Tuning a minibinder against a Caenorhabditis tropicalis FBA_2 domain-containing protein

The starting design is an 81-residue minibinder that sets a strand and a helix against its target, an FBA_2 domain-containing protein from Caenorhabditis tropicalis. Every structure and outcome here is computed, and nothing was measured.

The target sequence, possibly one domain of the protein, is: MPRNQLICYCDPFSNSNSFLMVNQDILTVFSSARLTLDDLLMLNSRSTFLVNSTLTPKELNRFLKHWMKGSNPNLKYLKIQMNTDDVSEDAVLEGMDARKMMADEKRSVEILYDIAMEPSRETIRGGYDIKEGKATILLKNGDRTFCFEMFVWNLYNPT

The starting binder is: EKYLIKVSVRAENDELAEEVKKIFKDNGIYDITTSTKNGFQYIEAVLDSLDDALKVMLSVIKLWNKRPGEKDNQSLELIEL

Predicted complex (target, then binder):
């Protein structure tokens, strides 16, 4: 099973850096302040981890609407951390027909954070189901931080 | 500003390692540092601009994408020094 990863410890996004849209399994960017919505829509990785993002709730909402229409078809996991607080969940989920998961609803997922490690088995509690359960969105306001996580499920898995 | 590119491939995959070194040399990078640890080879270079580093990184990623049947773990890192 081929596994490729790209890890950027500095911000690789600029006006001419569309090259980062080439296929990889894991993309980790520890400084992503220059990443735009257009950059996010062009990413072709299975798992993407973005830290210090400056995307707005409206831009996250637009990303989700594009994803509903078929953007980012290889995406299985997306995590975006921002240094902000009091982000409105309603702003992110506007128009999504999202279903809030009950507190006792759980799903298990395996997340590969680094190709040199074993996949981490994690339990997802709460959040919002979108696209008839094809994805789950977790939104967390912390102390001066906001975290957006998206889990894409393999509900169309013939054979 | 200086940028470190670090490429890791499996230690036994000398063919891929040599192709990575060729990519570096084709881009004018001849001060290449290599090492081996824990079953991986590391091929490192320092560049003076982010744009040059990103161009080299693109070439490495394209090399990996030409070899979808190779099963070994490969990593590419970008570090500002």
């Amino acid at each position: 099973m081929p596994r490729n990863q790209l890890i950027c410890y500095c911000d690789p996004f600029s006006n001419s850096n569309s090259f980062l849209m080439v296929n990889q399994d894991i993309l980790t960017v520890f400084s992503s302040a220059r990443l735009t919505l257009d950059d996010l829509l062009m990413l072709n990785s299975r798992s993407t981890f973005l830290v210090n993002s400056t995307l707005t709730p409206k831009e996250l909402n637009r990303f989700l609407k594009h994803w509903m229409k078929g953007s980012n078809p290889n995406l299985k996991y997306l995590k975006i951390q921002m240094n902000t607080d009091d982000v409105s969940e309603d702003a992110v989920l506007e128009g999504m027909d999202a279903r809030k998961m009950m507190a006792d609803e759980k799903r298990s997922v395996e997340i590969l954070y680094d190709i040199a490690m074993e996949p981490s088995r994690e339990t997802i509690r709460g959040g919002y189901d979108i696209k008839e359960g094809k994805a789950t969105i977790l939104l967390k306001n912390g102390d001066r931080t906001f975290c957006f996580e998206m889990f894409v499920w393999n509900l169309y898995n013939p054979t | 500003e200086k940028y470190l590119i670090k490429v890791s491939v499996r230690a036994e995959n000398d063919e891929l390692a040599e192709e990575v070194k060729k990519i570096f040399k084709d881009n004018g990078i001849y001060d290449i540092t290599t090492s081996t640890k824990n079953g991986f080879q590391y091929i490192e270079a320092v560049l003076d601009s982010l744009d040059d580093a990103l161009k080299v990184m693109l070439s490495v990623i394209k090399l990996w994408n030409k070899r979808p049947g190779e099963k070994d773990n490969q990593s590419l890192e970008l570090i500002e020094l």

The binder's fourth strand pairs with a target strand, with Gln74, Leu76 and Leu78 making backbone hydrogen bonds to target Arg3, Gln5, Ile7 and Tyr9. Alongside it, the binder's second helix lays Leu54, Met57, Leu58 and Ile61 over a nonpolar patch formed by target Leu6, Pro12, Phe19 and Val22. Each variant is made from the best design so far, called the reference, and compared with it. Edits are always in the binder, and target residues are labelled as such.

The first variant combines Leu54 to Gln, Glu77 to Trp and Leu78 to Met, and it ranks far worse. In the reference, Leu54 covers target Pro12 and Phe19, Glu77 hydrogen bonds to target Tyr9, and Leu78 rests against target Cys8 and Cys10. The variant cannot be placed reliably, so its contacts are unknown. Disturbing helix and strand together may be too much, but no single edit can be blamed.

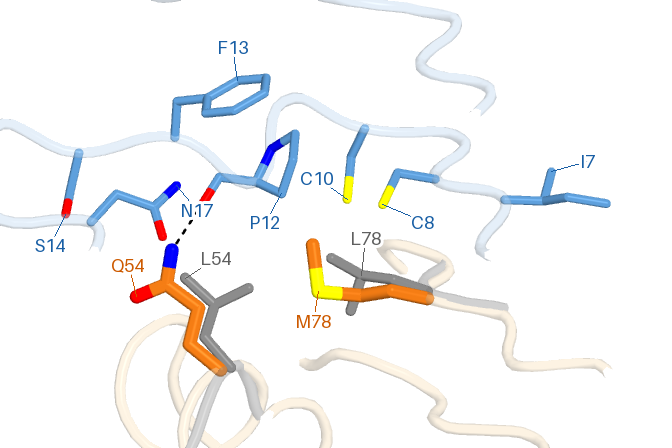
Leu78 to Met and Leu54 to Gln are shown near target Cys8, Cys10 and Pro12, with old side chains gray, new ones orange and target residues blue. Each close-up shows one of several predicted models, with close polar atoms joined by dashes; only those that persist from model to model count as bonds in the text.

With Leu76 to Lys, Glu77 to Tyr and Leu78 to Gln, predicted binding is far weaker. Again no dependable binding geometry emerges. The leucines that lay against target Leu6, Cys8 and Cys10 become charged or polar, which suggests that the strand needs suitable side chains as well as backbone pairing.

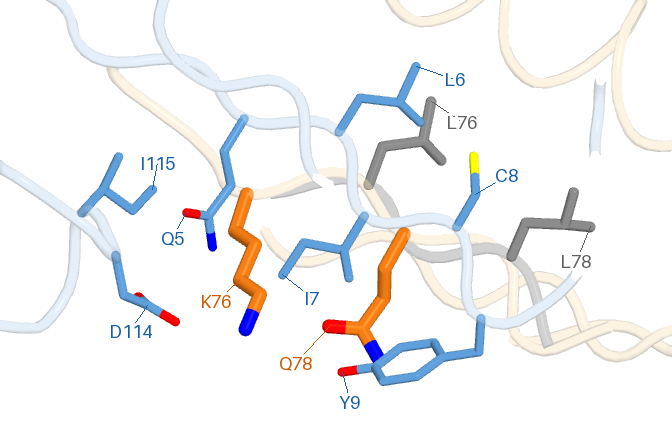
Leu76 to Lys and Leu78 to Gln are laid onto the earlier design's pose, beside target Gln5 through Tyr9.

Ile61 to Asn, on its own, is predicted to bind worse. This helix position trades nonpolar contact with target Val22 for a hydrogen bond to the backbone of target Asn23. Meanwhile binder Asn65 loses its bond to that same residue, and binder Asn73 loses its bond to target Ile115. The new hydrogen bond apparently does not repay those losses.

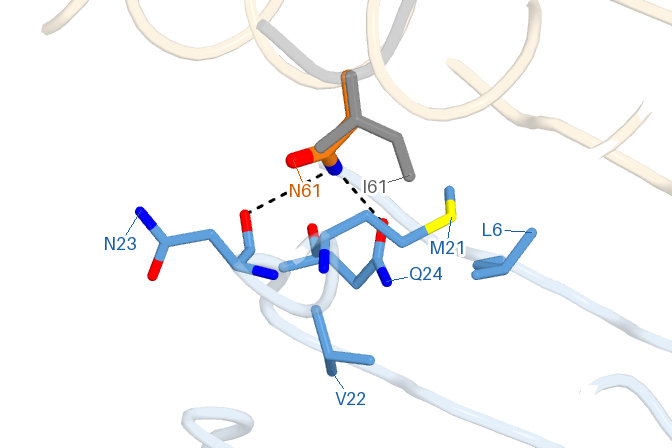
Ile61 to Asn is shown with target Leu6, Val22 and Asn23.

Changing Leu54 to Phe makes the modelled interface deteriorate. The ring keeps contact with target Pro12 and Phe19 and also reaches target Asn15 and Asn17, yet farther along the helix Asn65 loses its bond to target Asn23. Perhaps the larger side chain nudges the helix out of place. Touching more residues need not mean fitting better.

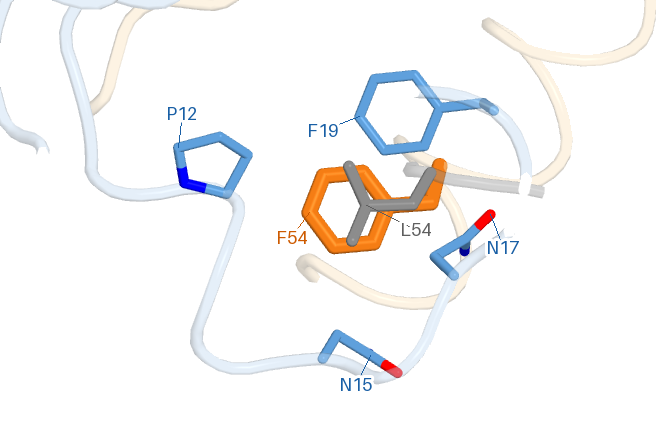
Leu54 to Phe is shown among target Pro12, Asn15, Asn17 and Phe19.

Ile61 to Leu together with Trp64 to His ranks better, and both edits enter the reference. Leu61 keeps target Val22 and adds target Leu6, while His64 only grazes target Asn4, which the tryptophan leaned on. The gain comes despite lost hydrogen bonds from binder Asn65 and Asn73. Leucine's shape may suit the nonpolar patch, or histidine may suit its polar rim, but this pair cannot separate the two.

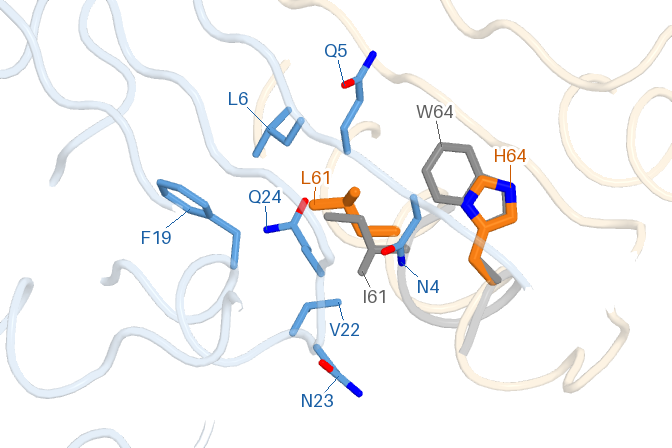
Ile61 to Leu and Trp64 to His appear with target Asn4, Leu6 and Val22.

Gly69 to Asn leaves predicted binding about the same and is not kept. This loop position has no persistent contact with the target as either residue, so there is probably little for the edit to influence.

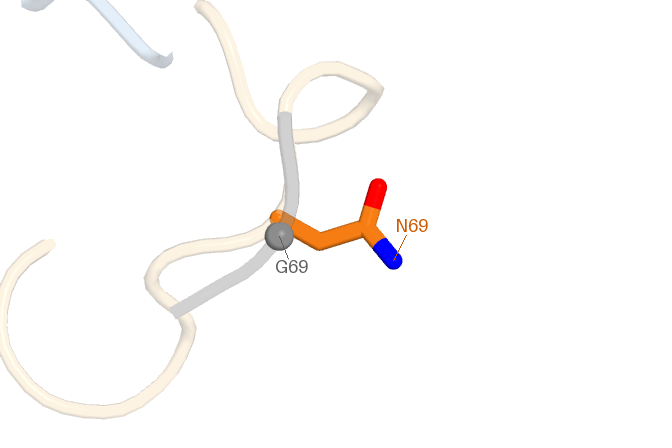
Gly69 to Asn is shown with no target residue near enough to draw.

A variant carrying Asp72 to Asn, Glu77 to Phe and Leu78 to Trp ranks far worse. It has no trustworthy placement on the target. Asp72 only skims target Pro2 and Arg3 in the reference, so suspicion falls more on the large rings added to the pairing strand, though neither is isolated here.

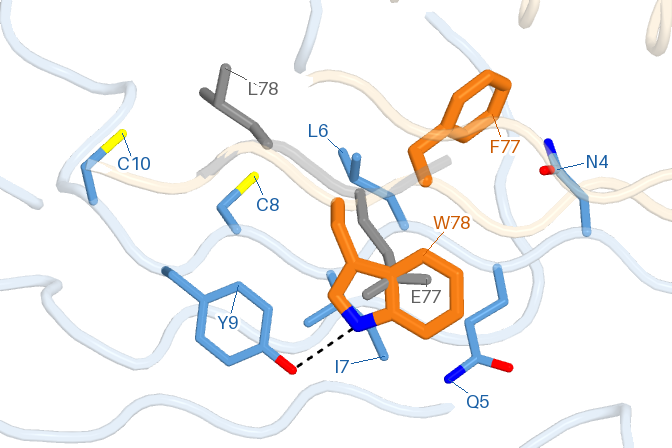
Leu78 to Trp and Glu77 to Phe are shown along target Asn4 through Cys10.

With Gln74 to Leu, the modelled interface improves, and this becomes the reference. The position keeps its backbone bonds to target Arg3 and Gln5, so its own contacts do not explain the gain. Elsewhere, binder His64 gains a hydrogen bond to target Asn4 and binder Leu50 meets target Pro12, while binder Leu61 leaves target Leu6. The binder may be settling a little differently.

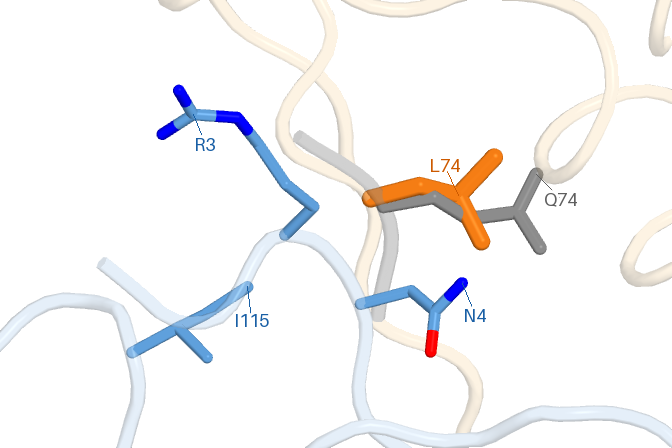
Gln74 to Leu is shown beside target Arg3, Asn4 and Ile115.

Asn65 to Thr, Asn73 to Asp and Leu74 to Tyr together give weaker predicted binding. Asp73 swaps contact with target Ile115 for a salt bridge to target Arg3, and Tyr74 hydrogen bonds to target Asn4. However, Asn65 in the current reference bonds to target Asn4 and the backbone of target Asn23, and the shorter threonine does neither. That loss may outweigh the new polar contacts.

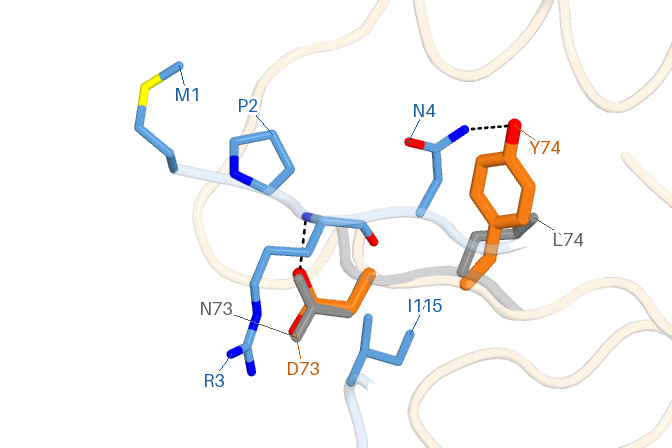
Leu74 to Tyr and Asn73 to Asp appear near target Arg3, Asn4 and Ile115.

Leu78 to Trp alone is predicted to bind far worse. Leucine sits against target Cys8 and Cys10 while its backbone pairs with the target strand, whereas the tryptophan variant finds no convincing pose. The site probably lacks room for so large a ring, and this edit could by itself account for the earlier result that included it.

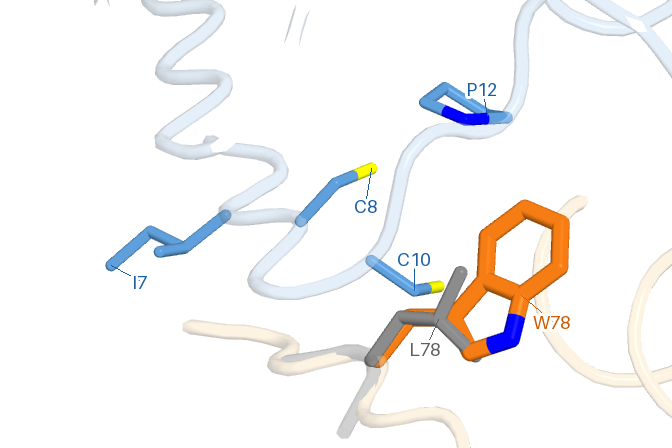
Leu78 to Trp is shown with target Ile7, Cys8, Cys10 and Pro12.

The combination of Asn73 to Val, Leu76 to Thr and Ile79 to Leu ranks about level with the reference, which stays. Val73 still meets target Ile115, and Leu79 still meets target Tyr9. Thr76 preserves the backbone pairing and touches target Leu6. Threonine favors strands and carries a methyl group, which may be why it is tolerated in this company.

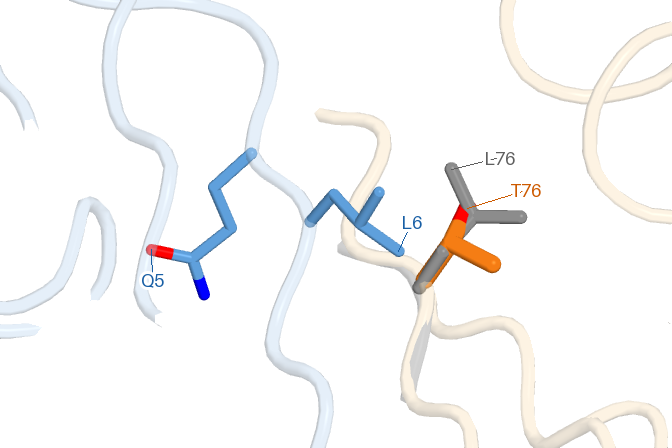
Leu76 to Thr is shown next to target Gln5 and Leu6.

After Leu61 to Tyr and Leu78 to Phe, the modelled interface deteriorates sharply. Phe78 retains the leucine's contacts. Tyr61 keeps target Val22, spreads onto target Asn4, Leu6 and Phe19, and hydrogen bonds to the target strand's backbone, while binder Met57 loses target Leu6. Crowding between helix and strand is plausible, and either ring could contribute.

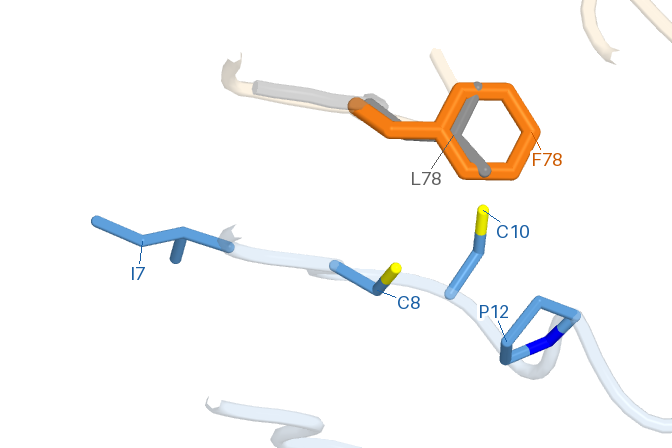
Leu78 to Phe appears with target Ile7, Cys8, Cys10 and Pro12.

Leu76 to Lys, by itself, ranks far worse. The backbone pairing survives, and the lysine even adds hydrogen bonds to target Asn4 and the backbone of target Gln5. The likely cost is placing a charge beside nonpolar target Leu6, where those bonds may not make up for lost contact with water. Uncharged threonine would largely escape that penalty.

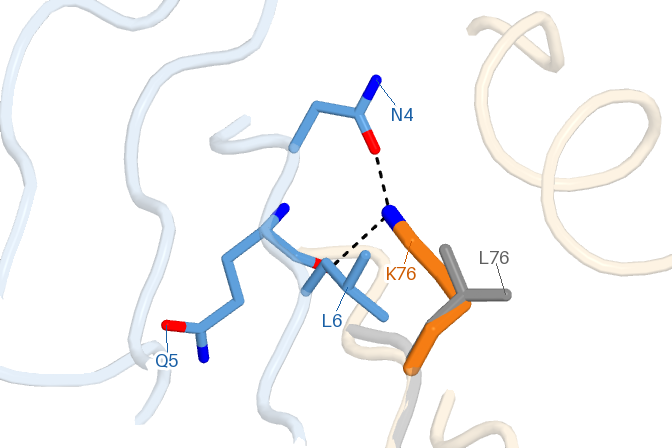
Leu76 to Lys is shown beside target Asn4, Gln5 and Leu6.

With Tyr3 to Ser, Phe40 to Tyr and Leu58 to Tyr, predicted binding is much weaker. Ser3 gives up the tyrosine's contact with target Cys10, and position 40 remains marginal. Tyr58 extends from target Val22 to target Ser18 and Phe19, but binder Leu50 loses target Pro12 and binder Glu77 loses its bond to target Tyr9. Either uncovering the cysteine or an awkward fit at 58 could be responsible.

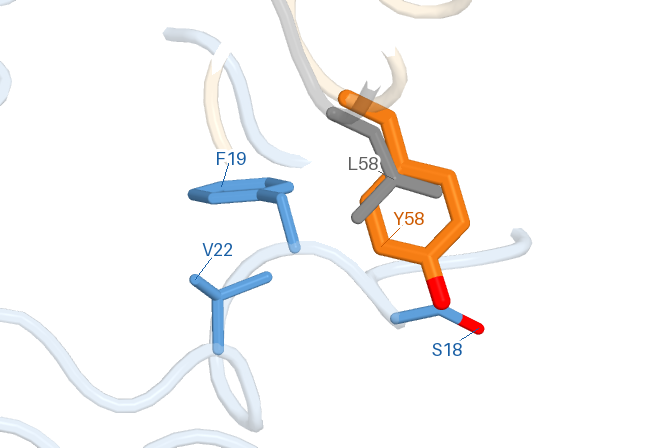
Leu58 to Tyr is shown with target Ser18, Phe19 and Val22.

Leu61 to Trp, Glu70 to Gln and Leu74 to Gln yield a variant predicted to bind far worse. Trp61 reaches target Phe19 and Asn23 as well as Val22, but binder Met57 and His64 come away from target Leu6 and Asn4. As with tyrosine, bulk at 61 may displace its neighbors. Position 70 is peripheral either way, but the edit at 74 undoes an earlier gain, so tryptophan cannot take all the blame.

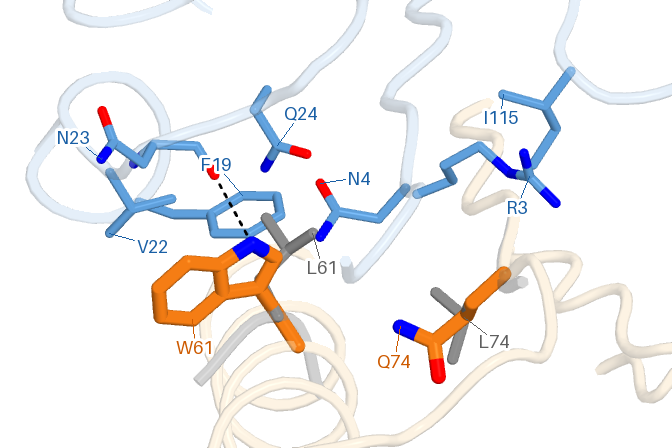
Leu61 to Trp and Leu74 to Gln appear with target Arg3, Asn4, Phe19 and Val22.

Pairing Asn65 to Glu with Glu77 to Phe ranks worse. Glu65 makes neither of the asparagine's hydrogen bonds, and binder His64 loses its bond to target Asn4. Phe77 keeps target Ile7 but lets go of target Tyr9. The echo of the Thr65 variant suggests that the polar network around Asn65 matters, although neither variant isolates it.

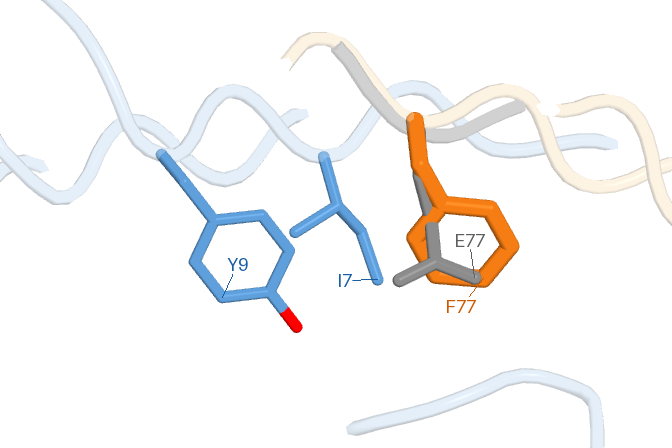
Glu77 to Phe is shown beside target Ile7 and Tyr9.

With Leu58 to Trp, Lys62 to Glu and Glu77 to Phe, predicted binding is stronger, and all three edits are kept. Trp58 holds on to target Val22, lies against target Met21 and hydrogen bonds to its backbone, something a leucine side chain cannot do. Glu62 drops the lysine's contact with target Val22, Phe77 again touches only target Ile7, and binder Glu70 gains a backbone hydrogen bond to target Arg3. Tryptophan is an appealing explanation, but the credit belongs to the set.

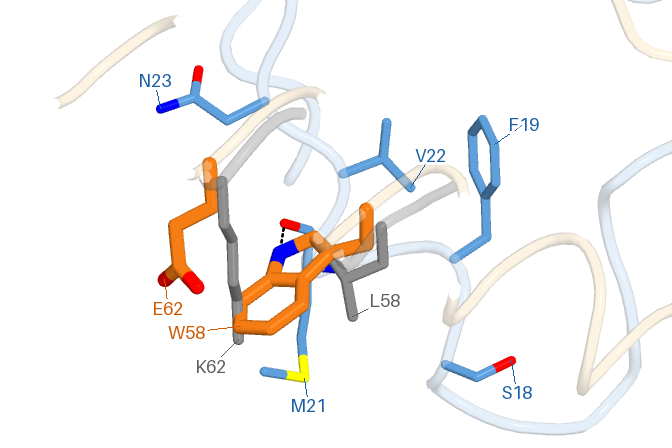
Leu58 to Trp and Lys62 to Glu are shown with target Phe19, Met21 and Val22.

That variant is the best overall, ranking far better than the start with a confidently predicted interface. It carries Leu58 to Trp, Ile61 to Leu, Lys62 to Glu, Trp64 to His, Gln74 to Leu and Glu77 to Phe.

Its sequence is: EKYLIKVSVRAENDELAEEVKKIFKDNGIYDITTSTKNGFQYIEAVLDSLDDALKVMWSVLELHNKRPGEKDNLSLFLIEL

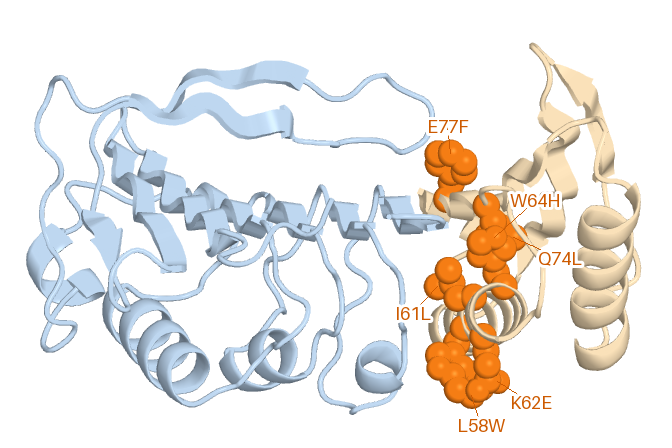
The whole final complex is shown with the target pale blue, the binder pale orange and side chains that differ from the start as orange spheres.

For this target, the predictions favor a binder strand paired through positions 74, 76 and 78, with leucine at each. Leu78, against target Cys8 and Cys10, looks especially worth preserving, since every variant replacing it ranks far worse, though only tryptophan is tested alone. Position 76 appears to accept threonine but not lysine, and the neighboring position 77 can carry phenylalanine.

On the helix, they favor medium-sized nonpolar side chains at 54, 57 and 61 over the patch around target Leu6 and Phe19, with His64 and Asn65 supplying hydrogen bonds to target Asn4 and Asn23. Tryptophan at 58 suits target Met21 and Val22, at least alongside binder Glu62 and Phe77. They argue against aromatic bulk at 54, 61 and 78, and against giving up a nonpolar fit at 61 or 76 for extra hydrogen bonds.